The target is a DUF6624 domain-containing protein from Brevundimonas.

Target sequence: MYRLDQMGRQAMQKVDLSILPPDQEQAANKAMWQAQEDVDEANLNALLAMLPPEGWFLKSRYGEGPSQTAFLIIQHSNLEQWRRFVPVLEPLVATGEVDGAQFGLMYDRLAVNEGRPQRYGTQVTCKKGRWVIDYDNLEDPANADHRRAEAGFPHTLAQYEARFASWPTCREN

Starting nanobody, numbered sequentially along the chain: QVQLQESGGGLVQAGGSLRLSCAASGSLGNVILLTWYRQAPGKQREWVATMLGSGTIIYASSVEGRFTLSRDNAKNTVYLQMNSLKPEDTAVYYCNLFTGKGDYWGQGTQVTVSS

Modelled complex:
Amino acid sequence: MYRLDQMGRQAMQKVDLSILPPDQEQAANKAMWQAQEDVDEANLNALLAMLPPEGWFLKSRYGEGPSQTAFLIIQHSNLEQWRRFVPVLEPLVATGEVDGAQFGLMYDRLAVNEGRPQRYGTQVTCKKGRWVIDYDNLEDPANADHRRAEAGFPHTLAQYEARFASWPTCREN
Amino acid sequence: QVQLQESGGGLVQAGGSLRLSCAASGSLGNVILLTWYRQAPGKQREWVATMLGSGTIIYASSVEGRFTLSRDNAKNTVYLQMNSLKPEDTAVYYCNLFTGKGDYWGQGTQVTVSS
């Protein structure tokens, strides 16, 4: 799993696409992207097959490396997996097995995909042609910075928003 | 905490390609924004491209279609593939990880595109 993922990325690093015509270079770049996505799906399947009986790769039992790898695989997977694992991971924040800010990212990604308000305002959306945090779909906006600080986010929403104030216009989907 | 090491810069002729790498010492799972910036001598730092946590990638108009941003989660590495390079792309390129735990910058890597 982890080793195959590294081999695929190493192969991509060795490819010199500059010798191709521009249209073939672009197509080759897309094919390399697709190969990366196929490896990520295989890692998800292997992870799910190896789940321990307690339902998660606890950092205290399996080490920080394997636990973080498991989290990354779920974080970059899909809605079905976020639905499944957010309830599993949420109580693990209080025990220190899962980082609060890391969990908050997954929580907000799930919430947006289910059409529910974000809790921490971590997901940027396109609204009226602009990249924004949608405060109309944020739990209790007046206290969001307090929740973010408690979870371990080091930046206020205003500090985060400054990062995308100059991005080009976007189209709502 | 996260430490970043950039590599892959160098001298290249116009029309050529380079692949920049940014190796992170920590987990990319907490990354909110994965960004490349660049700064030419005497100019302000310019935003180049960002990957959102959702996987959506946004490019500056000056590089769209020529540059490709990607990540290798297993290696904790971010890549910027730069194709069809122009002299105007000459700059120090900086990798930035804006995370749930902090804001981390690399040291920069020089890219020089000769005409």
């Amino acid at each position: 799993m982890y080793r195959l993922d590294q081999m695929g990325r190493q192969a991509m690093q060795k490819v010199d696409l500059s010798i191709l015509p521009p249209d073939q270079e672009q197509a080759a770049n897309k094919a390399m992207w697709q190969a990366q996505e196929d490896v990520d799906e295989a890692n998800l399947n292997a992870l799910l097959a190896m789940l321990p009986p307690e339902g998660w790769f606890l950092k205290s039992r399996y080490g920080e490396g394997p636990s973080q790898t498991a989290f990354l695989i779920i974080q970059h997977s899909n809605l079905e997996q976020w639905r499944r694992f957010v309830p599993v991971l949420e109580p693990l924040v209080a025990t220190g097995e899962v980082d609060g800010a890391q969990f908050g990212l997954m929580y907000d990604r799930l919430a947006v995909n289910e059409g529910r308000p974000q809790r921490y305002g971590t997901q940027v959306t396109c609204k009226k042609g602009r990249w924004v945090i949608d405060y109309d779909n944020l739990e209790d906006p007046a206290n969001a910075d307090h929740r973010r600080a408690e979870a371990g986010f080091p930046h206020t929403l205003a500090q985060y928003e400054a990062r995308f104030a100059s991005w080009p216009t976007c189209r709502e989907n | 905490q996260v430490q970043l090491q950039e590599s892959g810069g160098g001298l290249v002729q116009a029309g050529g390609s380079l692949r920049l790498s940014c190796a992170a010492s920590g987990s990319l799972g907490n990354v909110i924004l994965l960004t490349w910036y660049r700064q030419a001598p005497g100019k302000q730092r310019e935003w180049v491209a960002t990957m959102l946590g959702s996987g959506t990638i946004i490019y500056a108009s000056s590089v769209e279609g020529r540059f490709t941003l990607s990540r290798d989660n297993a290696k904790n590495t971010v890549y910027l593939q730069m194709n069809s390079l122009k002299p105007e792309d000459t700059a120090v390129y900086y990798c930035n990880l804006f995370t749930g735990k902090g804001d981390y910058w690399g040291q920069g890597t020089q890219v020089t595109v000769s005409s």

All structures and outcomes here are computed predictions, untested by experiment.

The first design replaces three binder residues: N to S at position 30, I to E at 32 and F to L at 98. My read is a probable gain in predicted affinity. In CDR1, S30 still hydrogen bonds to target Q102 and adds packing against L105. E32 keeps the isoleucine's contacts with target L105 and Y160, reaches F153 and forms a salt bridge with R148. In CDR3, the smaller L98 loses target R163. The new charge pair may help, but no single replacement can take the credit. This design becomes the incumbent, the best so far and the basis for the next.

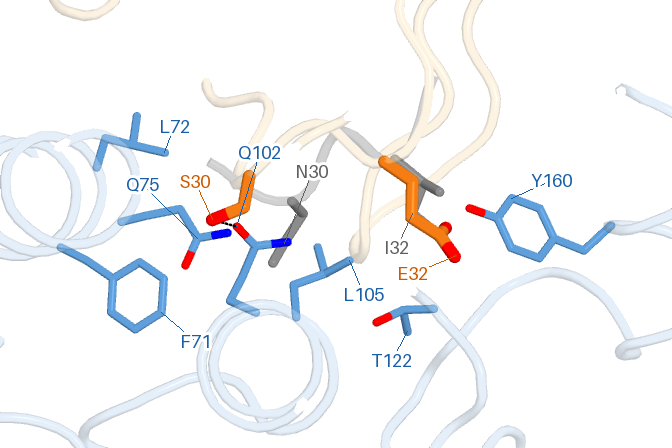
N to S at 30 and I to E at 32, old side chains gray and new orange, with target residues including Q102, L105 and Y160 in blue. These views use one predicted model apiece and draw its polar contacts as dashes; the description keeps to bonds found in a majority of the models.

With S to N at position 30, E to I at 32 and G to R at 100, the binder is predicted to underperform the incumbent badly. It finds no reliable pose, so there are no new contacts to read. Two replacements merely restore starting residues, which casts some suspicion on the bulky arginine, placed where glycine only grazed the target.

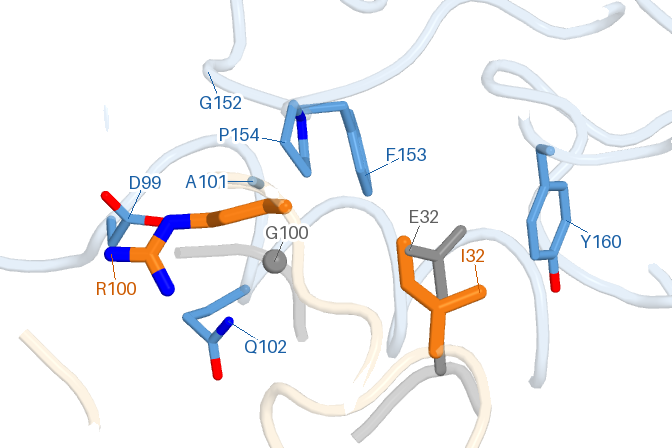
E to I at 32 and G to R at 100, laid onto the incumbent's pose near target D99, F153 and Y160.

Once G to P at position 29, S to T at 30 and L to R at 33 are made, the binder is expected to grip far more loosely. Again its placement is uncertain. Proline could strain CDR1, and arginine puts a positive charge where leucine lay against target Y160, R163 and W167, but these effects cannot be separated.

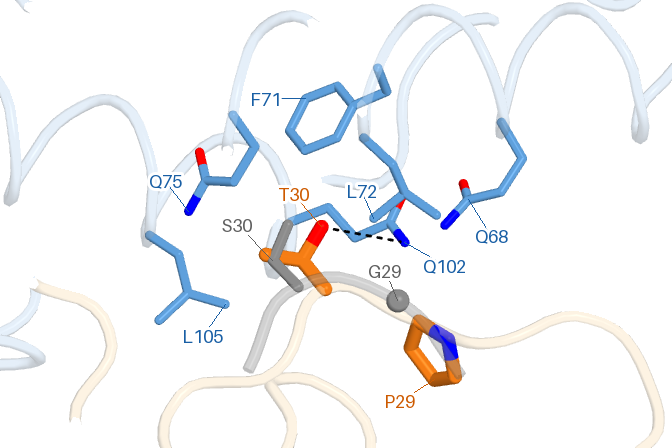
S to T at 30 and G to P at 29, near target Q68, L72 and Q102.

Provided G to D at position 53 is present, the modelled hold tightens. This CDR2 glycine offered only a backbone hydrogen bond to target R109. Aspartate keeps it, adds a salt bridge to the same arginine and hydrogen bonds to target Q123. A short acidic side chain seems well matched to this polar site, and D53 joins the incumbent.

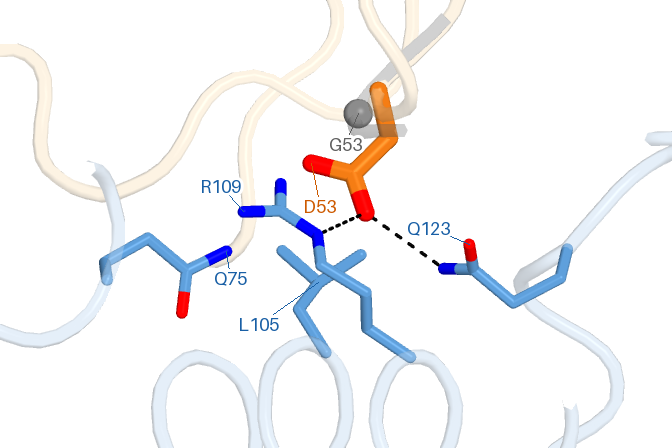
G to D at 53, with target Q75, L105, R109 and Q123.

With L to F at position 33, T to S at 50 and D to N at 53, the predicted hold loosens greatly. The pose shifts, F33 spreads onto target V124, F164 and W167, and S50 still meets W167. N53 keeps hydrogen bonding but cannot form the salt bridge with target R109. The lost charge or crowding by the ring may outweigh the extra packing.

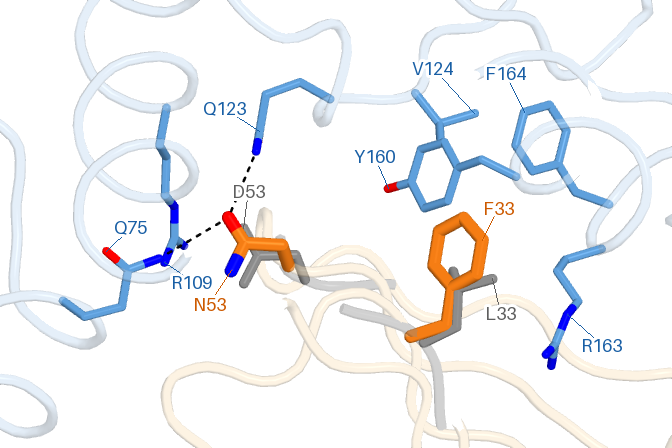
D to N at 53 and L to F at 33, with target R109, Q123, Y160 and F164.

My read on S to N at position 30, L to S at 33 and T to F at 99 is a probable loss of predicted affinity. N30 gains a hydrogen bond to target Q75, while F99 only skims the surface. S33 gives up the leucine's packing against target Y160 and R163, which I suspect is the main cost.

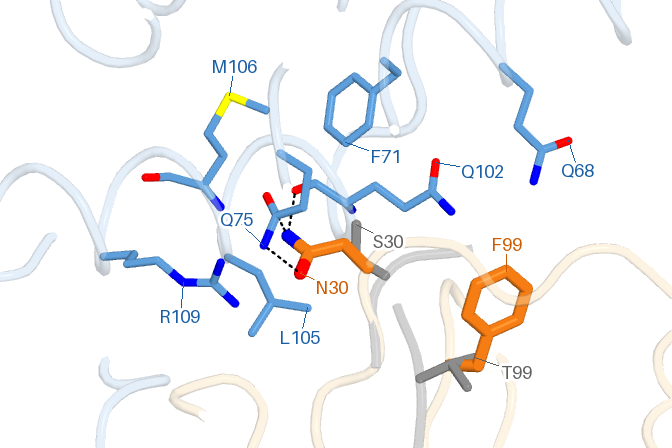
S to N at 30 and T to F at 99, near target Q68, Q75 and Q102.

Carrying I to T at position 57, the binder is computed to perform about like the incumbent. The pose moves, but neither side chain touches the target steadily, which probably explains the indifference. The replacement is not kept.

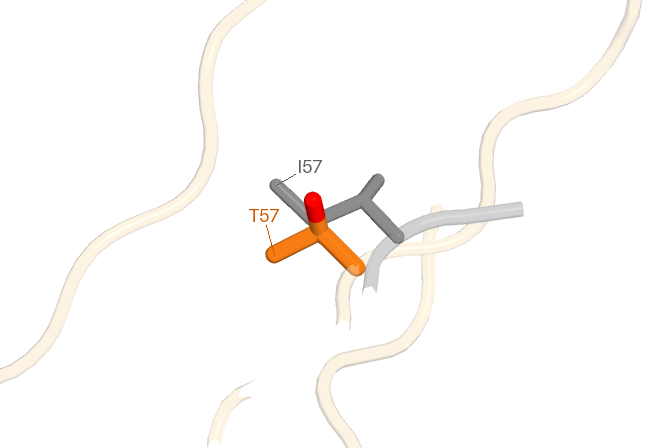
I to T at 57, with no target residue near enough to draw.

Once S to F at position 30 is made, the binder is expected to grip more loosely. The ring lies against target A101, Q102, L105 and F153, but the pose shifts and the backbone hydrogen bond to Q102 goes, as does the bond from binder D103 to target H155. The added packing apparently does not repay the rearrangement.

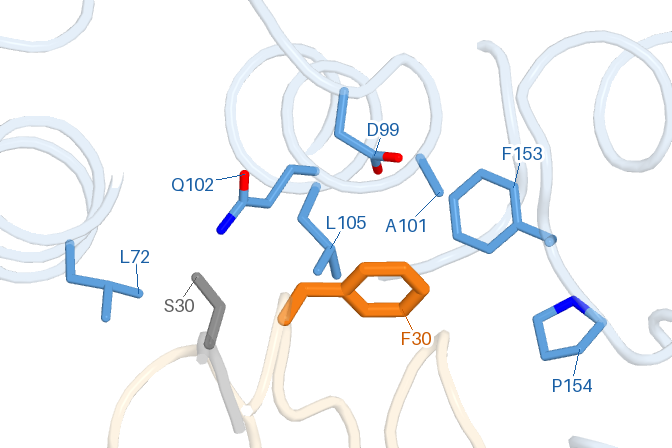
S to F at 30, among target A101, Q102, L105 and F153.

Given S to L at position 30, I to M at 58 and G to N at 102, the modelled hold stays about the same. L30 keeps the backbone bond to target Q102 while nestling against L72, Q75 and L105. M58 covers target W131, W167 and P168 as isoleucine did, and N102 makes no lasting contact. Gains and losses elsewhere may cancel, and the incumbent stays.

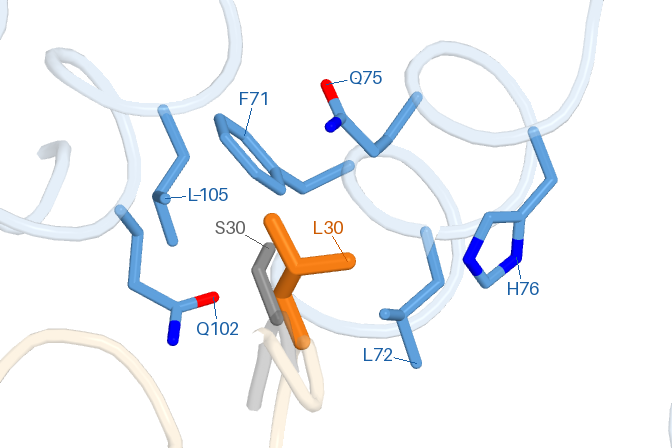
S to L at 30, with target L72, Q75, Q102 and L105.

With S to F at position 30, L to M at 34 and L to F at 98, the predicted hold is essentially unchanged. F30 packs as it did alone, position 34 stays off the target, and F98 meets the same target H155, Y160 and R163 as leucine. Since F30 alone was a loss, one or both companions may compensate. None is carried forward.

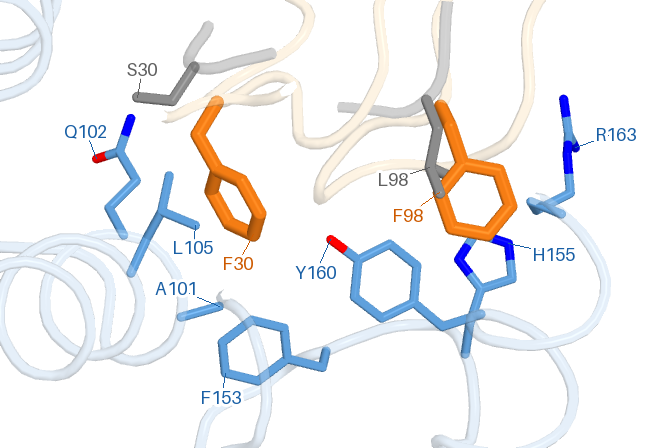
S to F at 30 and L to F at 98, with target Q102, F153, H155, Y160 and R163.

For D to Q at position 53, I to Y at 58 and D to H at 103, my read is a large loss of predicted affinity. No trustworthy pose emerges. The design removes the aspartates that paired with target R109 and R163 and enlarges the residue facing target W131 and W167; any of these could be responsible.

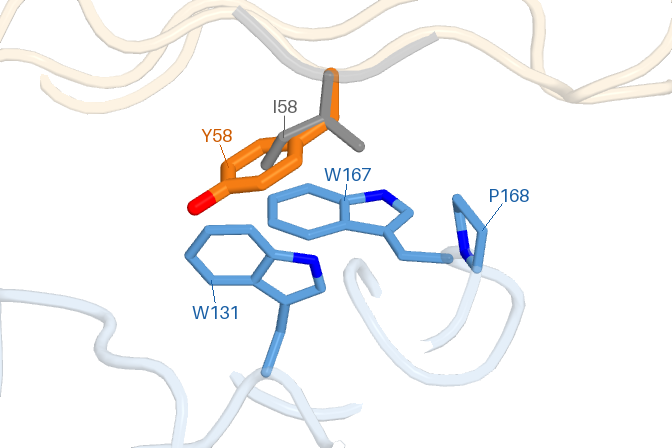
I to Y at 58, laid onto the incumbent's pose beside target W131, W167 and P168.

Carrying S to P at position 27, S to K at 30 and D to T at 53, the binder is predicted to fall far short of the incumbent. Position 27 has little contact either way. T53 keeps the hydrogen bond to target Q123 but loses both links to R109, while K30 brings a positive charge close to that arginine. Trading attraction for repulsion is a plausible cause.

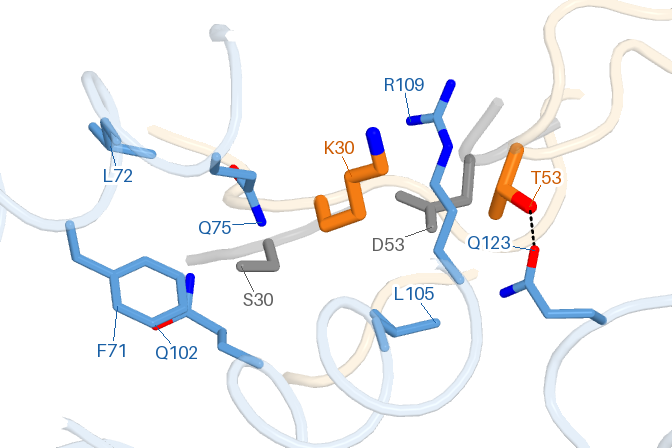
S to K at 30 and D to T at 53, with target Q75, R109 and Q123.

Once L to G at position 33 is made, the expected grip is far looser. The packing against target Y160 and R163 vanishes, the pose shifts, and hydrogen bonds to target Q102 and H155 are lost. This lone replacement shows that the leucine matters, probably by filling space against those long side chains and perhaps by steadying CDR1.

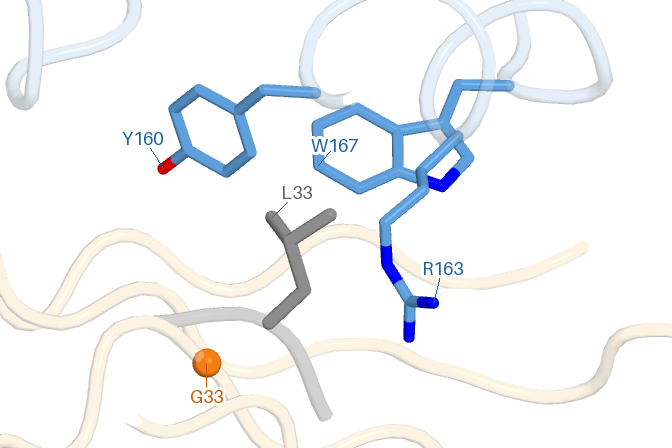
L to G at 33, with target Y160, R163 and W167.

Provided I to T at position 57, L to F at 98 and G to S at 100 are present, the modelled hold tightens. T57 stays off the target, F98 retains target H155, Y160 and R163, and S100 settles against A101, which glycine only brushed. In the shifted pose, binder framework S17 hydrogen bonds to target E25. T57 alone was neutral, so I suspect the CDR3 pair, perhaps through a fuller fit of the ring. All three enter the incumbent.

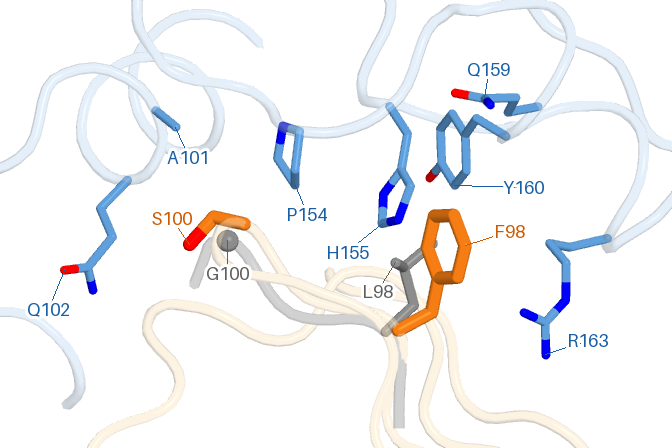
L to F at 98 and G to S at 100, with target A101, H155, Y160 and R163.

With N to T at position 96, F to H at 98 and D to N at 103, the predicted hold loosens sharply, and the binder cannot be placed with confidence. All three original residues engaged target R163, by hydrogen bond, packing and salt bridge respectively. Disturbing them together probably dismantles that anchor.

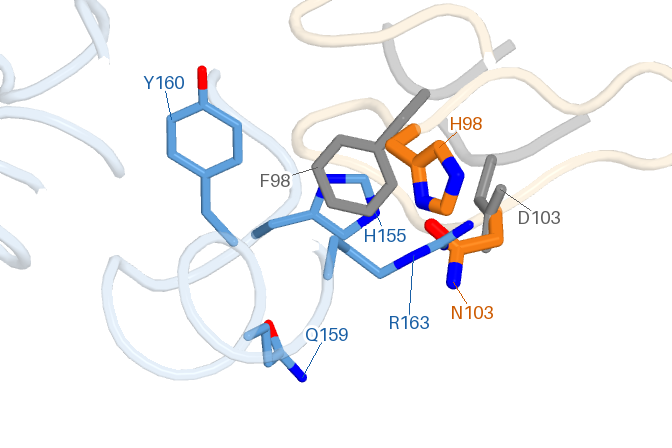
F to H at 98 and D to N at 103, laid onto the incumbent's pose near target H155, Y160 and R163.

My read on S to R at position 100 is a probable drop in predicted affinity. Arginine keeps the contact with target A101 and even forms a salt bridge with target D99. However, binder E32 and D53 lose their packing against target Y160 and L105 respectively, so accommodating the long side chain may cost more than the charge pair returns.

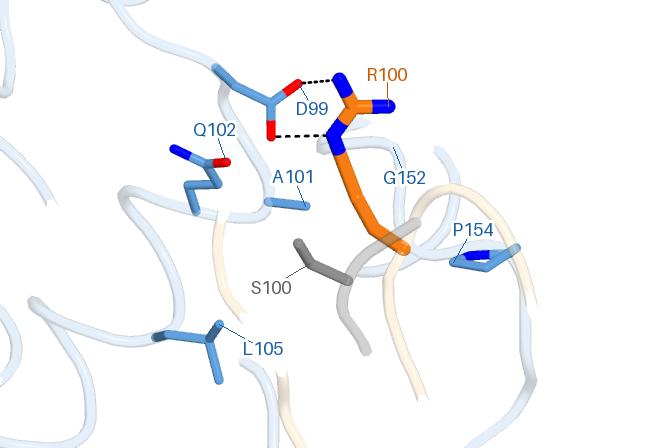
S to R at 100, near target D99, A101 and P154.

Carrying S to T at position 27, the binder is computed to perform much like the incumbent. Serine hardly reached target Q68, whereas threonine rests against it and hydrogen bonds to target E64. These contacts bring no evident benefit, for reasons the structure leaves unclear, and S27 stays.

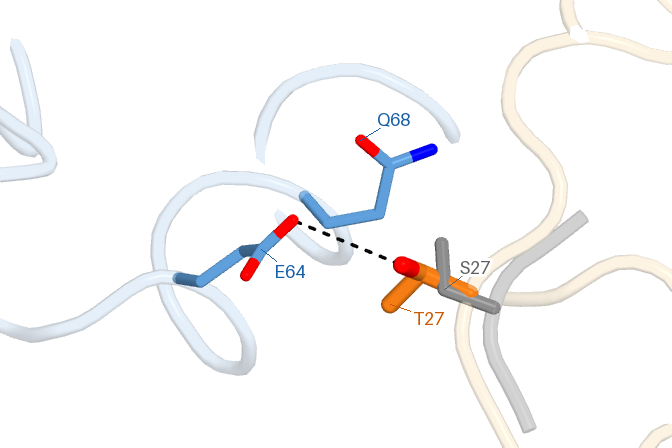
T in place of S at 27, with target E64 and Q68.

The best design overall therefore carries N to S at position 30, I to E at 32, G to D at 53, I to T at 57 and G to S at 100, with position 98 back at its original phenylalanine. It is predicted to bind far better than the start, with a confidently modelled interface.

Final sequence: QVQLQESGGGLVQAGGSLRLSCAASGSLGSVELLTWYRQAPGKQREWVATMLDSGTTIYASSVEGRFTLSRDNAKNTVYLQMNSLKPEDTAVYYCNLFTSKGDYWGQGTQVTVSS

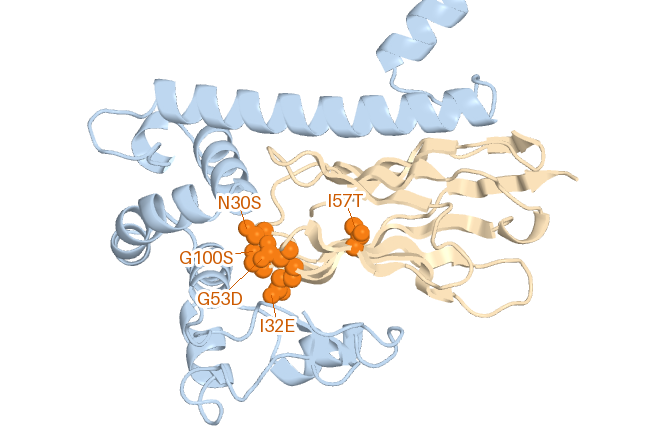
The whole final complex, target pale blue and binder pale orange, with side chains that differ from the start as orange spheres.

The predictions favor a binder that pairs with the target's arginines and covers the aromatic surface near them. Target R109 is best served by aspartate at binder position 53, the only gain traced to a single replacement. Target R163 is held by binder N96 and D103, with L33 and F98 packing against both it and target Y160. Position 33 appears to want a medium-sized hydrophobic side chain, and 98 accepts leucine or phenylalanine. Binder W47, T50, L52 and I58 cover the patch around target W167, where methionine also seems tolerated at 58. The favored design has glutamate at 32 and serines at 30 and 100, though each arrived with other replacements, while positions 27 and 57 take threonine with little effect.

The predictions argue against stripping away the leucine at 33, placing arginine at 100 or introducing phenylalanine alone at 30. Less directly, they also disfavor neutralizing the aspartates at 53 and 103 or bringing positive charge near target R109. A new contact seems worth having only when it does not cost more elsewhere in the interface.